# Swaps at a nanobody interface with a DUF2171 protein

The target is a DUF2171 domain-containing protein from Hyphomicrobiales.

Target sequence: MTMTLRNLHLPISHRMLVLDARGNRVGRVDGLAEGNEIRLTRDDSPDGVHHYIPLDWVAEIGRSVHLNKCCTEIYRDRA

Starting nanobody: QVQLQESGGGLVQAGGSLRLSCAASGTIFRRYIFGWYRQAPGKERELVAGILGGSYTIYADSVKSRFTISRDNAKNTVYLQMNSLKPEDTAVYYCAALLVGYDSPEYWGQGTQVTVSS

Predicted starting complex, target first:
Amino acid sequence: MTMTLRNLHLPISHRMLVLDARGNRVGRVDGLAEGNEIRLTRDDSPDGVHHYIPLDWVAEIGRSVHLNKCCTEIYRDRA
Amino acid sequence: QVQLQESGGGLVQAGGSLRLSCAASGTIFRRYIFGWYRQAPGKERELVAGILGGSYTIYADSVKSRFTISRDNAKNTVYLQMNSLKPEDTAVYYCAALLVGYDSPEYWGQGTQVTVSS
Repeated sequence: MTMTLRNLHLPISHRMLVLDARGNRVGRVDGLAEGNEIRLTRDDSPDGVHHYIPLDWVAEIGRSVHLNKCCTEIYRDRA
Repeated sequence: QVQLQESGGGLVQAGGSLRLSCAASGTIFRRYIFGWYRQAPGKERELVAGILGGSYTIYADSVKSRFTISRDNAKNTVYLQMNSLKPEDTAVYYCAALLVGYDSPEYWGQGTQVTVSS
């Protein structure tokens, strides 16, 4: 399932892997959330709650979502 | 309440170039997705290009490699560089700001005419 907004097709699917700028696993896509954020599944959460990644951090989308931020920046902003 | 104003349209020969600008004013969130859309007479409005708040861009197949969407977050301005223009690119071009959420708010400019003569 891909995320579509006004025919703007984002190739981001449920459970797709999300990687940080160094290629480290951040989590998996749960869905597109309010405010143009990616909601991550709790399966990979370091504290058992959903974490959110703004779409403006997305650098590249292929088989995985690649971010332009490192893990420490990602969880620092959410912690 | 985002207000969008397009500029840069006009008449150009086939093979020529134009650069469209979309100035955003009012309350601007960096998380808005921006898109350029176009509507030719008798046709449905179609997506031309989209840009996320960062660097990820999306293009319609018909404009890939010829058009480039870009964003200057400091100026709250979105651009569409159109190269190698063809008569089939003739349309009114609209800028849109898109946000997933309450009533899926959408903000549209008034449009700017682009006419490509053969």

The site combines the target's leucine-rich loop (Met3 to Pro11) with two stretches bearing acidic residues, Leu32 to Glu37 and Leu55 to Ile61. Numbering is sequential along each chain, and residues belong to the nanobody unless assigned to the target. All structures are modeled, and their effects on binding are estimates that no experiment has tested.

## R30I and F34L

Predicted binding is weaker with R30I and F34L than in the starting design. In CDR1, Arg30 forms a salt bridge with target Asp56, while Phe34 only grazes target Leu8. The variant cannot be placed reliably, but removing the positive charge is a plausible cause.

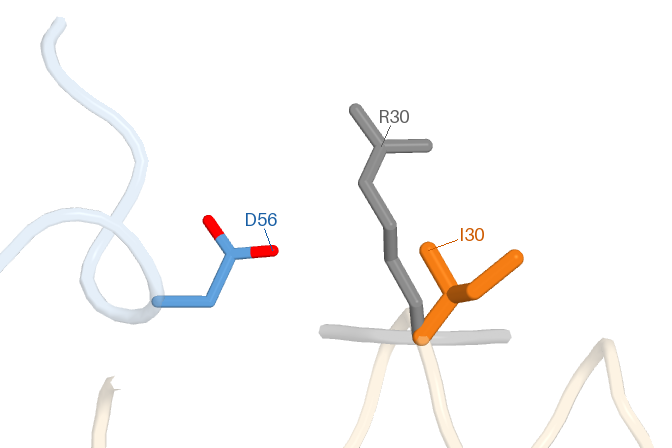
R30I near target Asp56, with the old side chain gray, the new one orange and target residues blue. In every panel, a dashed line is a polar contact in that particular model; the text goes by what most predictions agree on, which may be fewer bonds.

## I33W and L98P

With I33W in CDR1 and L98P in CDR3, predicted affinity falls sharply, leaving the binding geometry uncertain. Ile33 rests against target Asn36, where tryptophan may be too bulky. Leu98 contacts target Leu5 and Arg6 and makes a backbone hydrogen bond to target Asn36, which proline could disrupt.

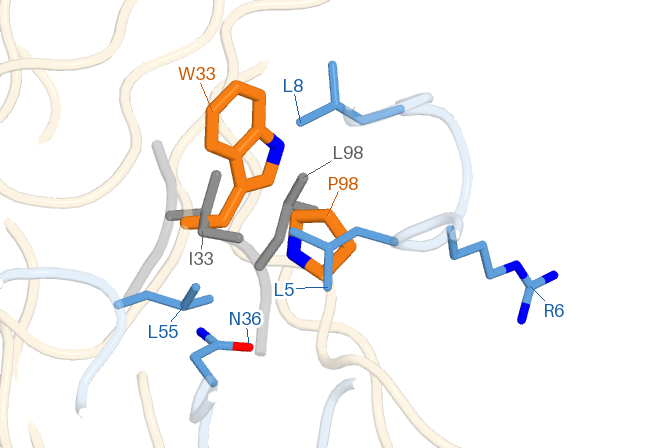
I33W and L98P with target Leu5, Arg6 and Asn36.

## I33V and V100F

I33V with V100F is predicted to be advantageous and becomes the current lead. Val33 contacts target Leu8 instead of Asn36. In CDR3, Phe100 keeps valine's contacts with target Leu5 and Leu32 and adds Met3, Thr4, Leu8 and Leu10. This broader, largely hydrophobic packing may outweigh a lost backbone hydrogen bond to target Gly35, although neither swap is isolated.

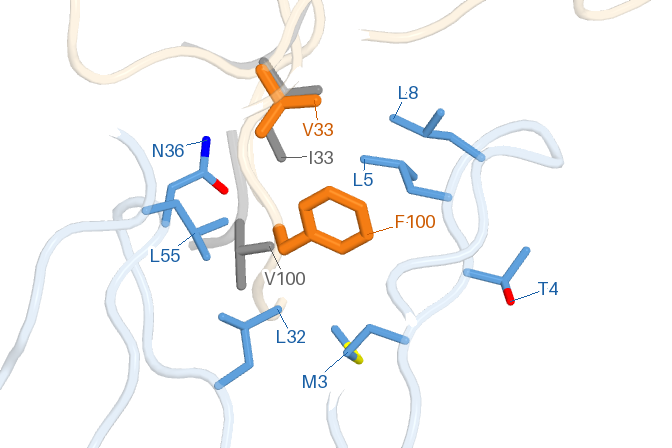
V100F and I33V with target Met3, Thr4, Leu5, Leu8 and Leu32.

## L99P and F100R

L99P and F100R bring a large predicted loss, with no dependable model of the complex. Proline may distort CDR3 where Leu99 meets target Gly35 and Asn36, and arginine would put a charge among the target leucines around Phe100.

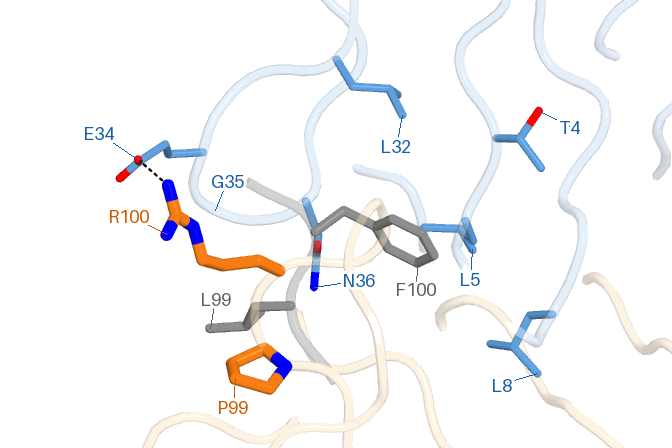
F100R and L99P with target Leu5, Leu8, Gly35 and Asn36.

## Y32F and G50T

Y32F and G50T reduce predicted binding. Either ring at position 32 only brushes target Asn36, while Thr50 in CDR2 engages target Leu8 more fully than glycine. Framework residues Tyr37 and Trp108 lose packing against target Arg6, and Leu47 against target Asn7, so the added bulk may shift that loop.

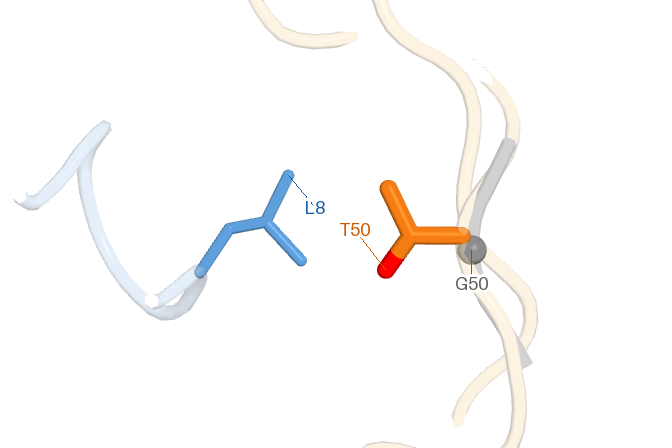
G50T beside target Leu8.

## G54L and L98E

G54L with L98E is predicted to be very damaging, and the variant's placement is unresolved. Gly54 in CDR2 skims target Asp56 and Val58, perhaps leaving little room for leucine. Glutamate at 98 would replace a hydrophobic partner of target Leu5 with a charge.

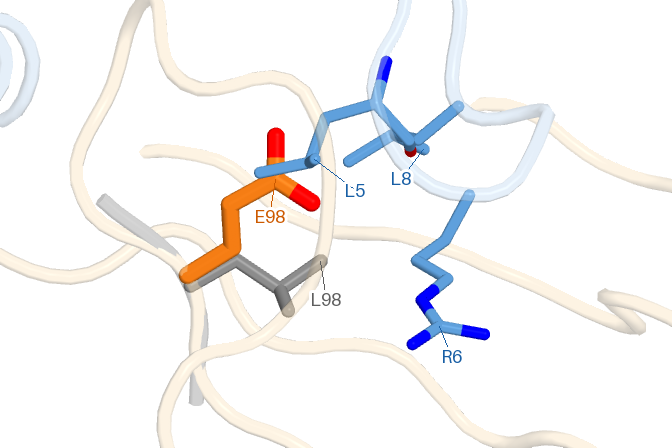
L98E laid onto the earlier design's pose, with target Leu5, Arg6 and Leu8.

## L52I and Y56E

Predicted binding is much weaker after the CDR2 swaps L52I and Y56E, and no reliable arrangement emerges. Leu52 contacts target Leu10 and Val58, while Tyr56 lies against target Pro11, Glu60 and Ile61. Glutamate gives up that aromatic surface and may be repelled by target Glu60.

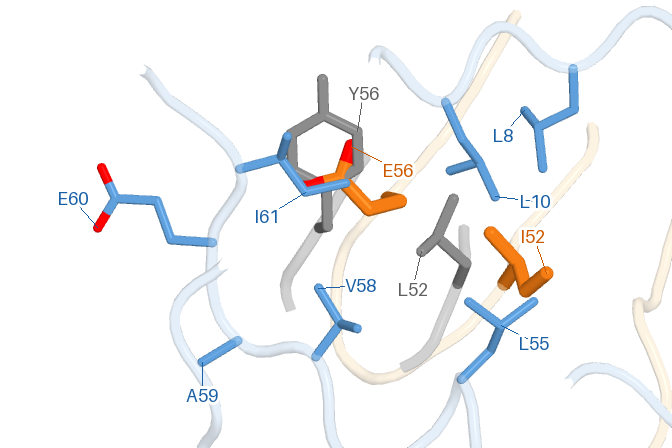
Y56E and L52I with target Leu10, Val58, Glu60 and Ile61.

## V33A and F100V

V33A and F100V cause a steep fall in predicted affinity. Both shrink side chains that contact target Leu8, and Phe100 also covers much of the surrounding loop. The new contacts are uncertain, but an underfilled hydrophobic patch is a reasonable explanation.

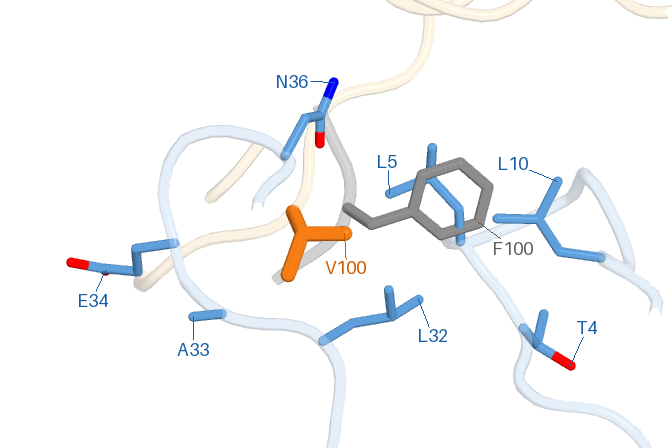
F100V with target Thr4, Leu5, Leu10 and Leu32.

## V33A and L52I

Pairing V33A with L52I gives a predicted loss. Ala33 scarcely reaches target Leu8, Ile52 keeps target Leu10 but loses Val58, and Tyr56 parts from target Glu60. The setback is milder than in the preceding two variants, suggesting that Y56E and F100V contribute to those losses.

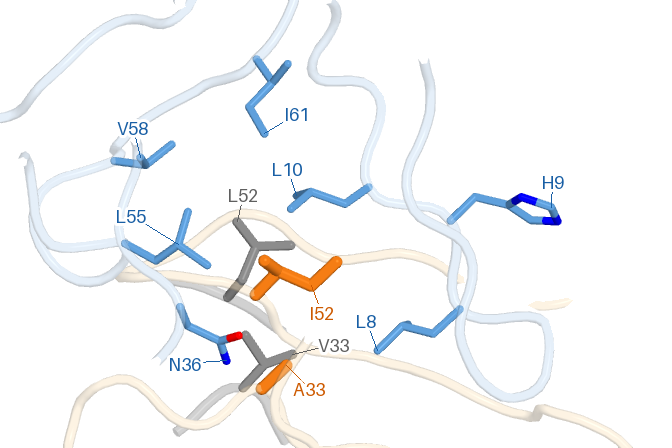
L52I and V33A with target Leu8, Leu10 and Val58.

## V33F and Y56N

V33F and Y56N greatly reduce predicted binding and leave the interface ill defined. Phenylalanine may crowd the space Val33 occupies beside target Leu8. The small, polar asparagine probably cannot span target Pro11, Glu60 and Ile61 as Tyr56 does.

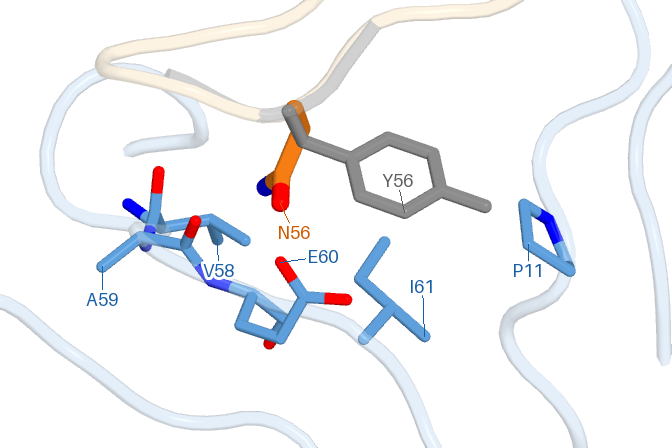
Y56N laid onto the earlier design's pose, with target Pro11, Glu60 and Ile61.

## L99A and F100I

L99A plus F100I is predicted to be strongly damaging, with no trustworthy structure. Alanine offers target Gly35 and Asn36 less surface than Leu99, and isoleucine lacks the reach of Phe100 across the target's leucine-rich loop. Hydrophobic character alone appears insufficient.

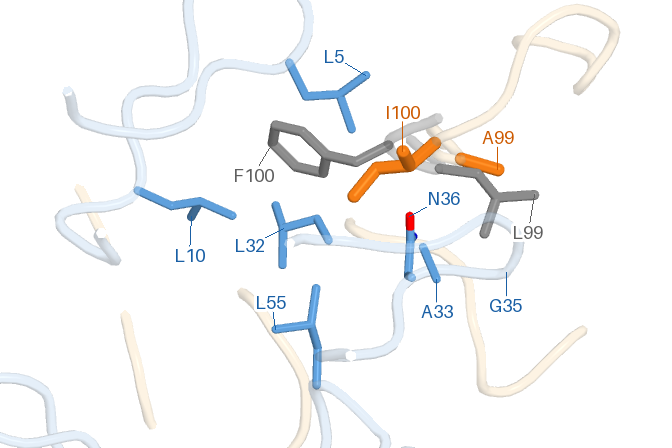
F100I and L99A with target Leu5, Leu10, Gly35 and Asn36.

## G53R and L99R

Predicted affinity drops heavily with G53R and L99R, and the binding mode is unclear. Gly53 lies at the edge of target Leu55 and Asp56, and Leu99 against target Gly35 and Asn36. Despite the acidic residues nearby, these spaces may not accommodate arginine.

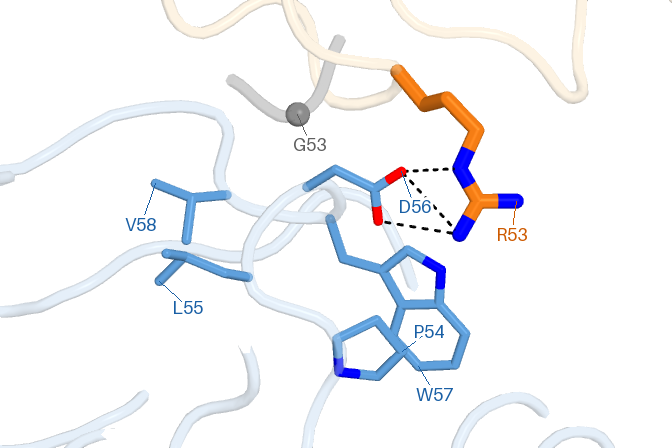
G53R with target Pro54 through Val58.

## L52V and E106A

L52V and E106A improve predicted binding, and both join the current lead. Val52 contacts target Leu55 in place of Leu10 and Val58. In CDR3, Ala106 still touches target Arg6 but forfeits glutamate's salt bridge. New contacts from Leu98 to target Leu8 and from Ser104 to target Leu5 may compensate, though each swap's share is unknown.

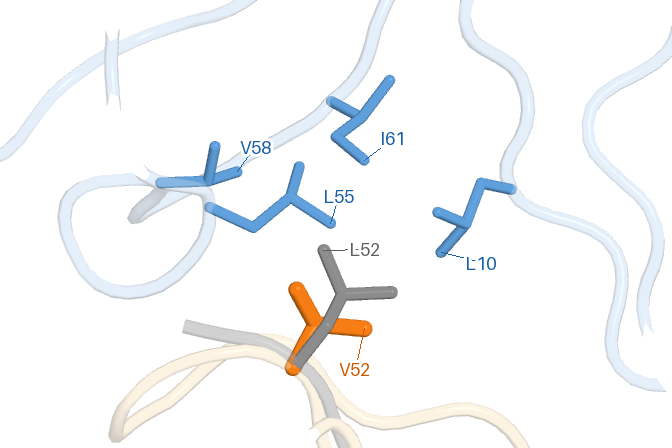
L52V with target Leu10, Leu55, Val58 and Ile61.

## Y56H and F100Y

Y56H and F100Y produce a large predicted loss. His56 gains a hydrogen bond to the backbone of target Ile61 but loses target Pro11. Tyr100 gains target Ala33 and a backbone hydrogen bond with Gly35, while leaving target Met3, Thr4 and Leu10. Its hydroxyl may suit the nonpolar patch poorly, and the added bonds apparently cannot replace the packing.

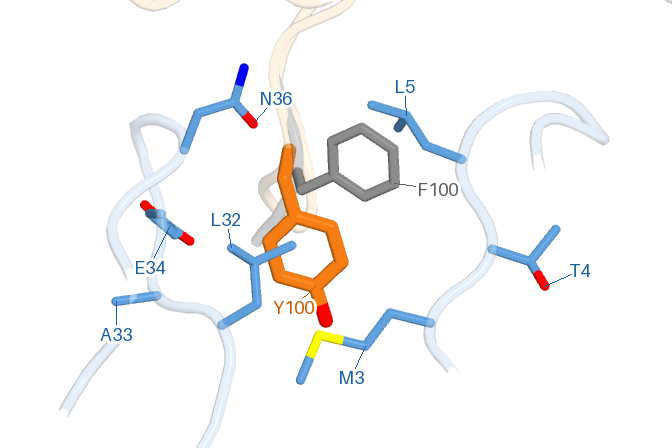
F100Y with target Met3, Thr4, Leu5, Leu32 and Ala33.

## R31K and V33N

With R31K and V33N, predicted binding is far weaker and the complex cannot be modeled with confidence. Lysine keeps the charge of Arg31 but may not reproduce its salt bridge with target Glu37. Asparagine would set a polar amide where Val33 meets target Leu8.

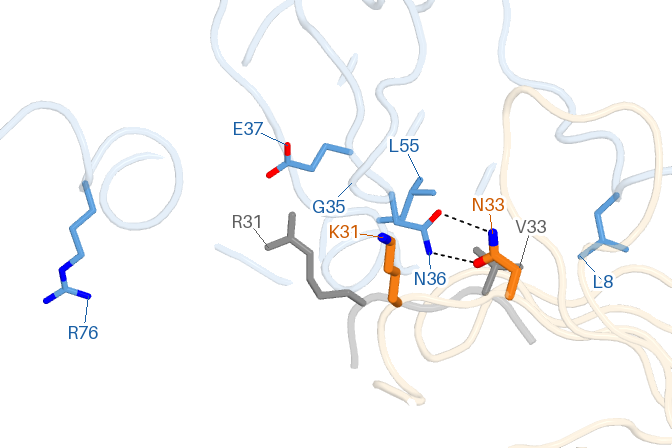
R31K and V33N with target Leu8, Asn36 and Glu37.

## V52I and F100V

V52I and F100V sharply reduce predicted binding. Ile52 retains target Leu55 and adds Leu10, but Val100 loses the ring's contacts with target Met3, Thr4, Leu5 and Leu10. The salt bridge from Arg31 to target Glu37 also disappears. The pattern again suggests that the ring holds the target's loop.

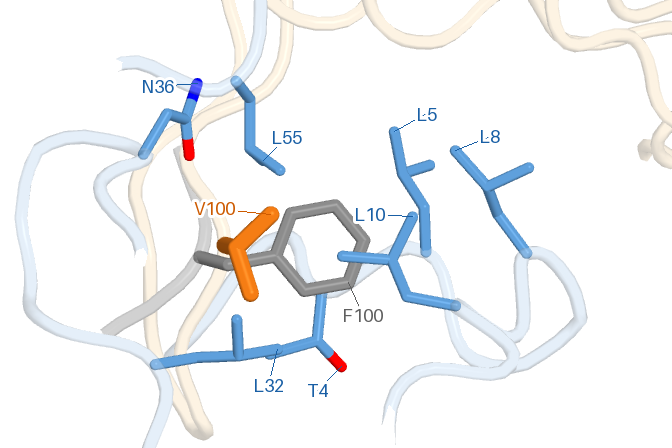
F100V with target Thr4, Leu5, Leu10 and Leu32.

## I28D and P105G

Predicted affinity rises with I28D and P105G, making this variant the current lead. Position 28 in CDR1 has no lasting target contact before or after, and position 105 only grazes target Leu5. Glycine may let CDR3 resettle, as Phe100 regains target Leu8 and Tyr102 reaches target Ala33. However, Val33, Ser104 and Ala106 lose contacts, and Asp103 approaches the like-charged target Glu34, so the contacts explain the gain only partly.

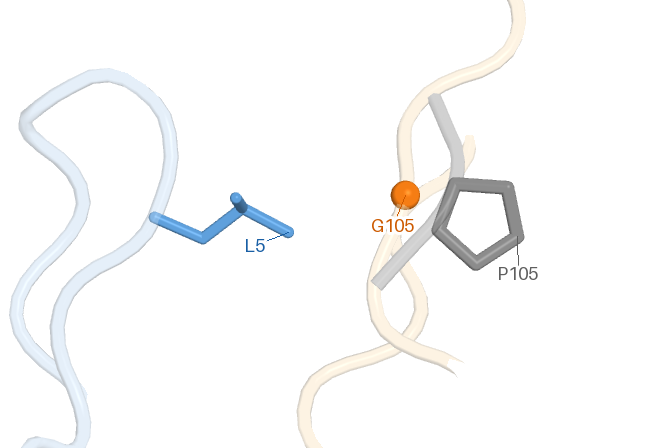
P105G beside target Leu5.

## R30L and R31M

R30L with R31M is predicted to be highly damaging. Leu30 hardly reaches target Asp56, and Met31 keeps the backbone hydrogen bond to target Asn36 but cannot pair with Glu37. Losing both salt bridges is the likely cause.

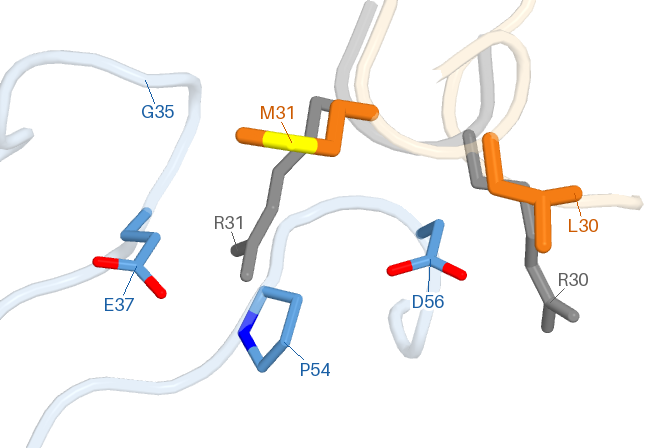
R31M and R30L with target Glu37 and Asp56.

## I28D, I33V, L52V, V100F, P105G and E106A together

The best design carries these swaps, and its predicted binding is much stronger than that of the starting nanobody, with a confidently modeled interface.

Final sequence: QVQLQESGGGLVQAGGSLRLSCAASGTDFRRYVFGWYRQAPGKERELVAGIVGGSYTIYADSVKSRFTISRDNAKNTVYLQMNSLKPEDTAVYYCAALLFGYDSGAYWGQGTQVTVSS

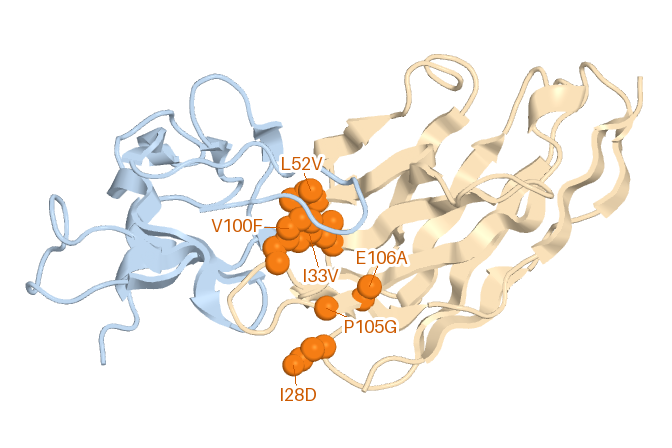
The final complex, with the target pale blue, the binder pale orange and side chains that differ from the start as orange spheres.

## What the predictions favor

Because the swaps come in pairs, preferences at single positions are inferences. The predictions favor a hydrophobic center, with Phe100 and Leu98 against the target's leucine-rich loop, their backbones hydrogen bonded to target Asn36, and Leu99 beside target Gly35. Framework Tyr37, Leu47 and Trp108 support target Arg6 to Leu8. Around this center, the models prefer arginines at 30 and 31 for target Asp56 and Glu37, tyrosine at 56 across target Pro11, Glu60 and Ile61, and compact valines at 33 and 52. The salt bridge from position 106 appears dispensable.

The predictions argue against proline or charge at 98 and 99, smaller or more polar side chains at 100, replacing the tyrosine at 56 or neutralizing the CDR1 arginines. They also disfavor large rings at 33 and added bulk at Gly50, Gly53 or Gly54.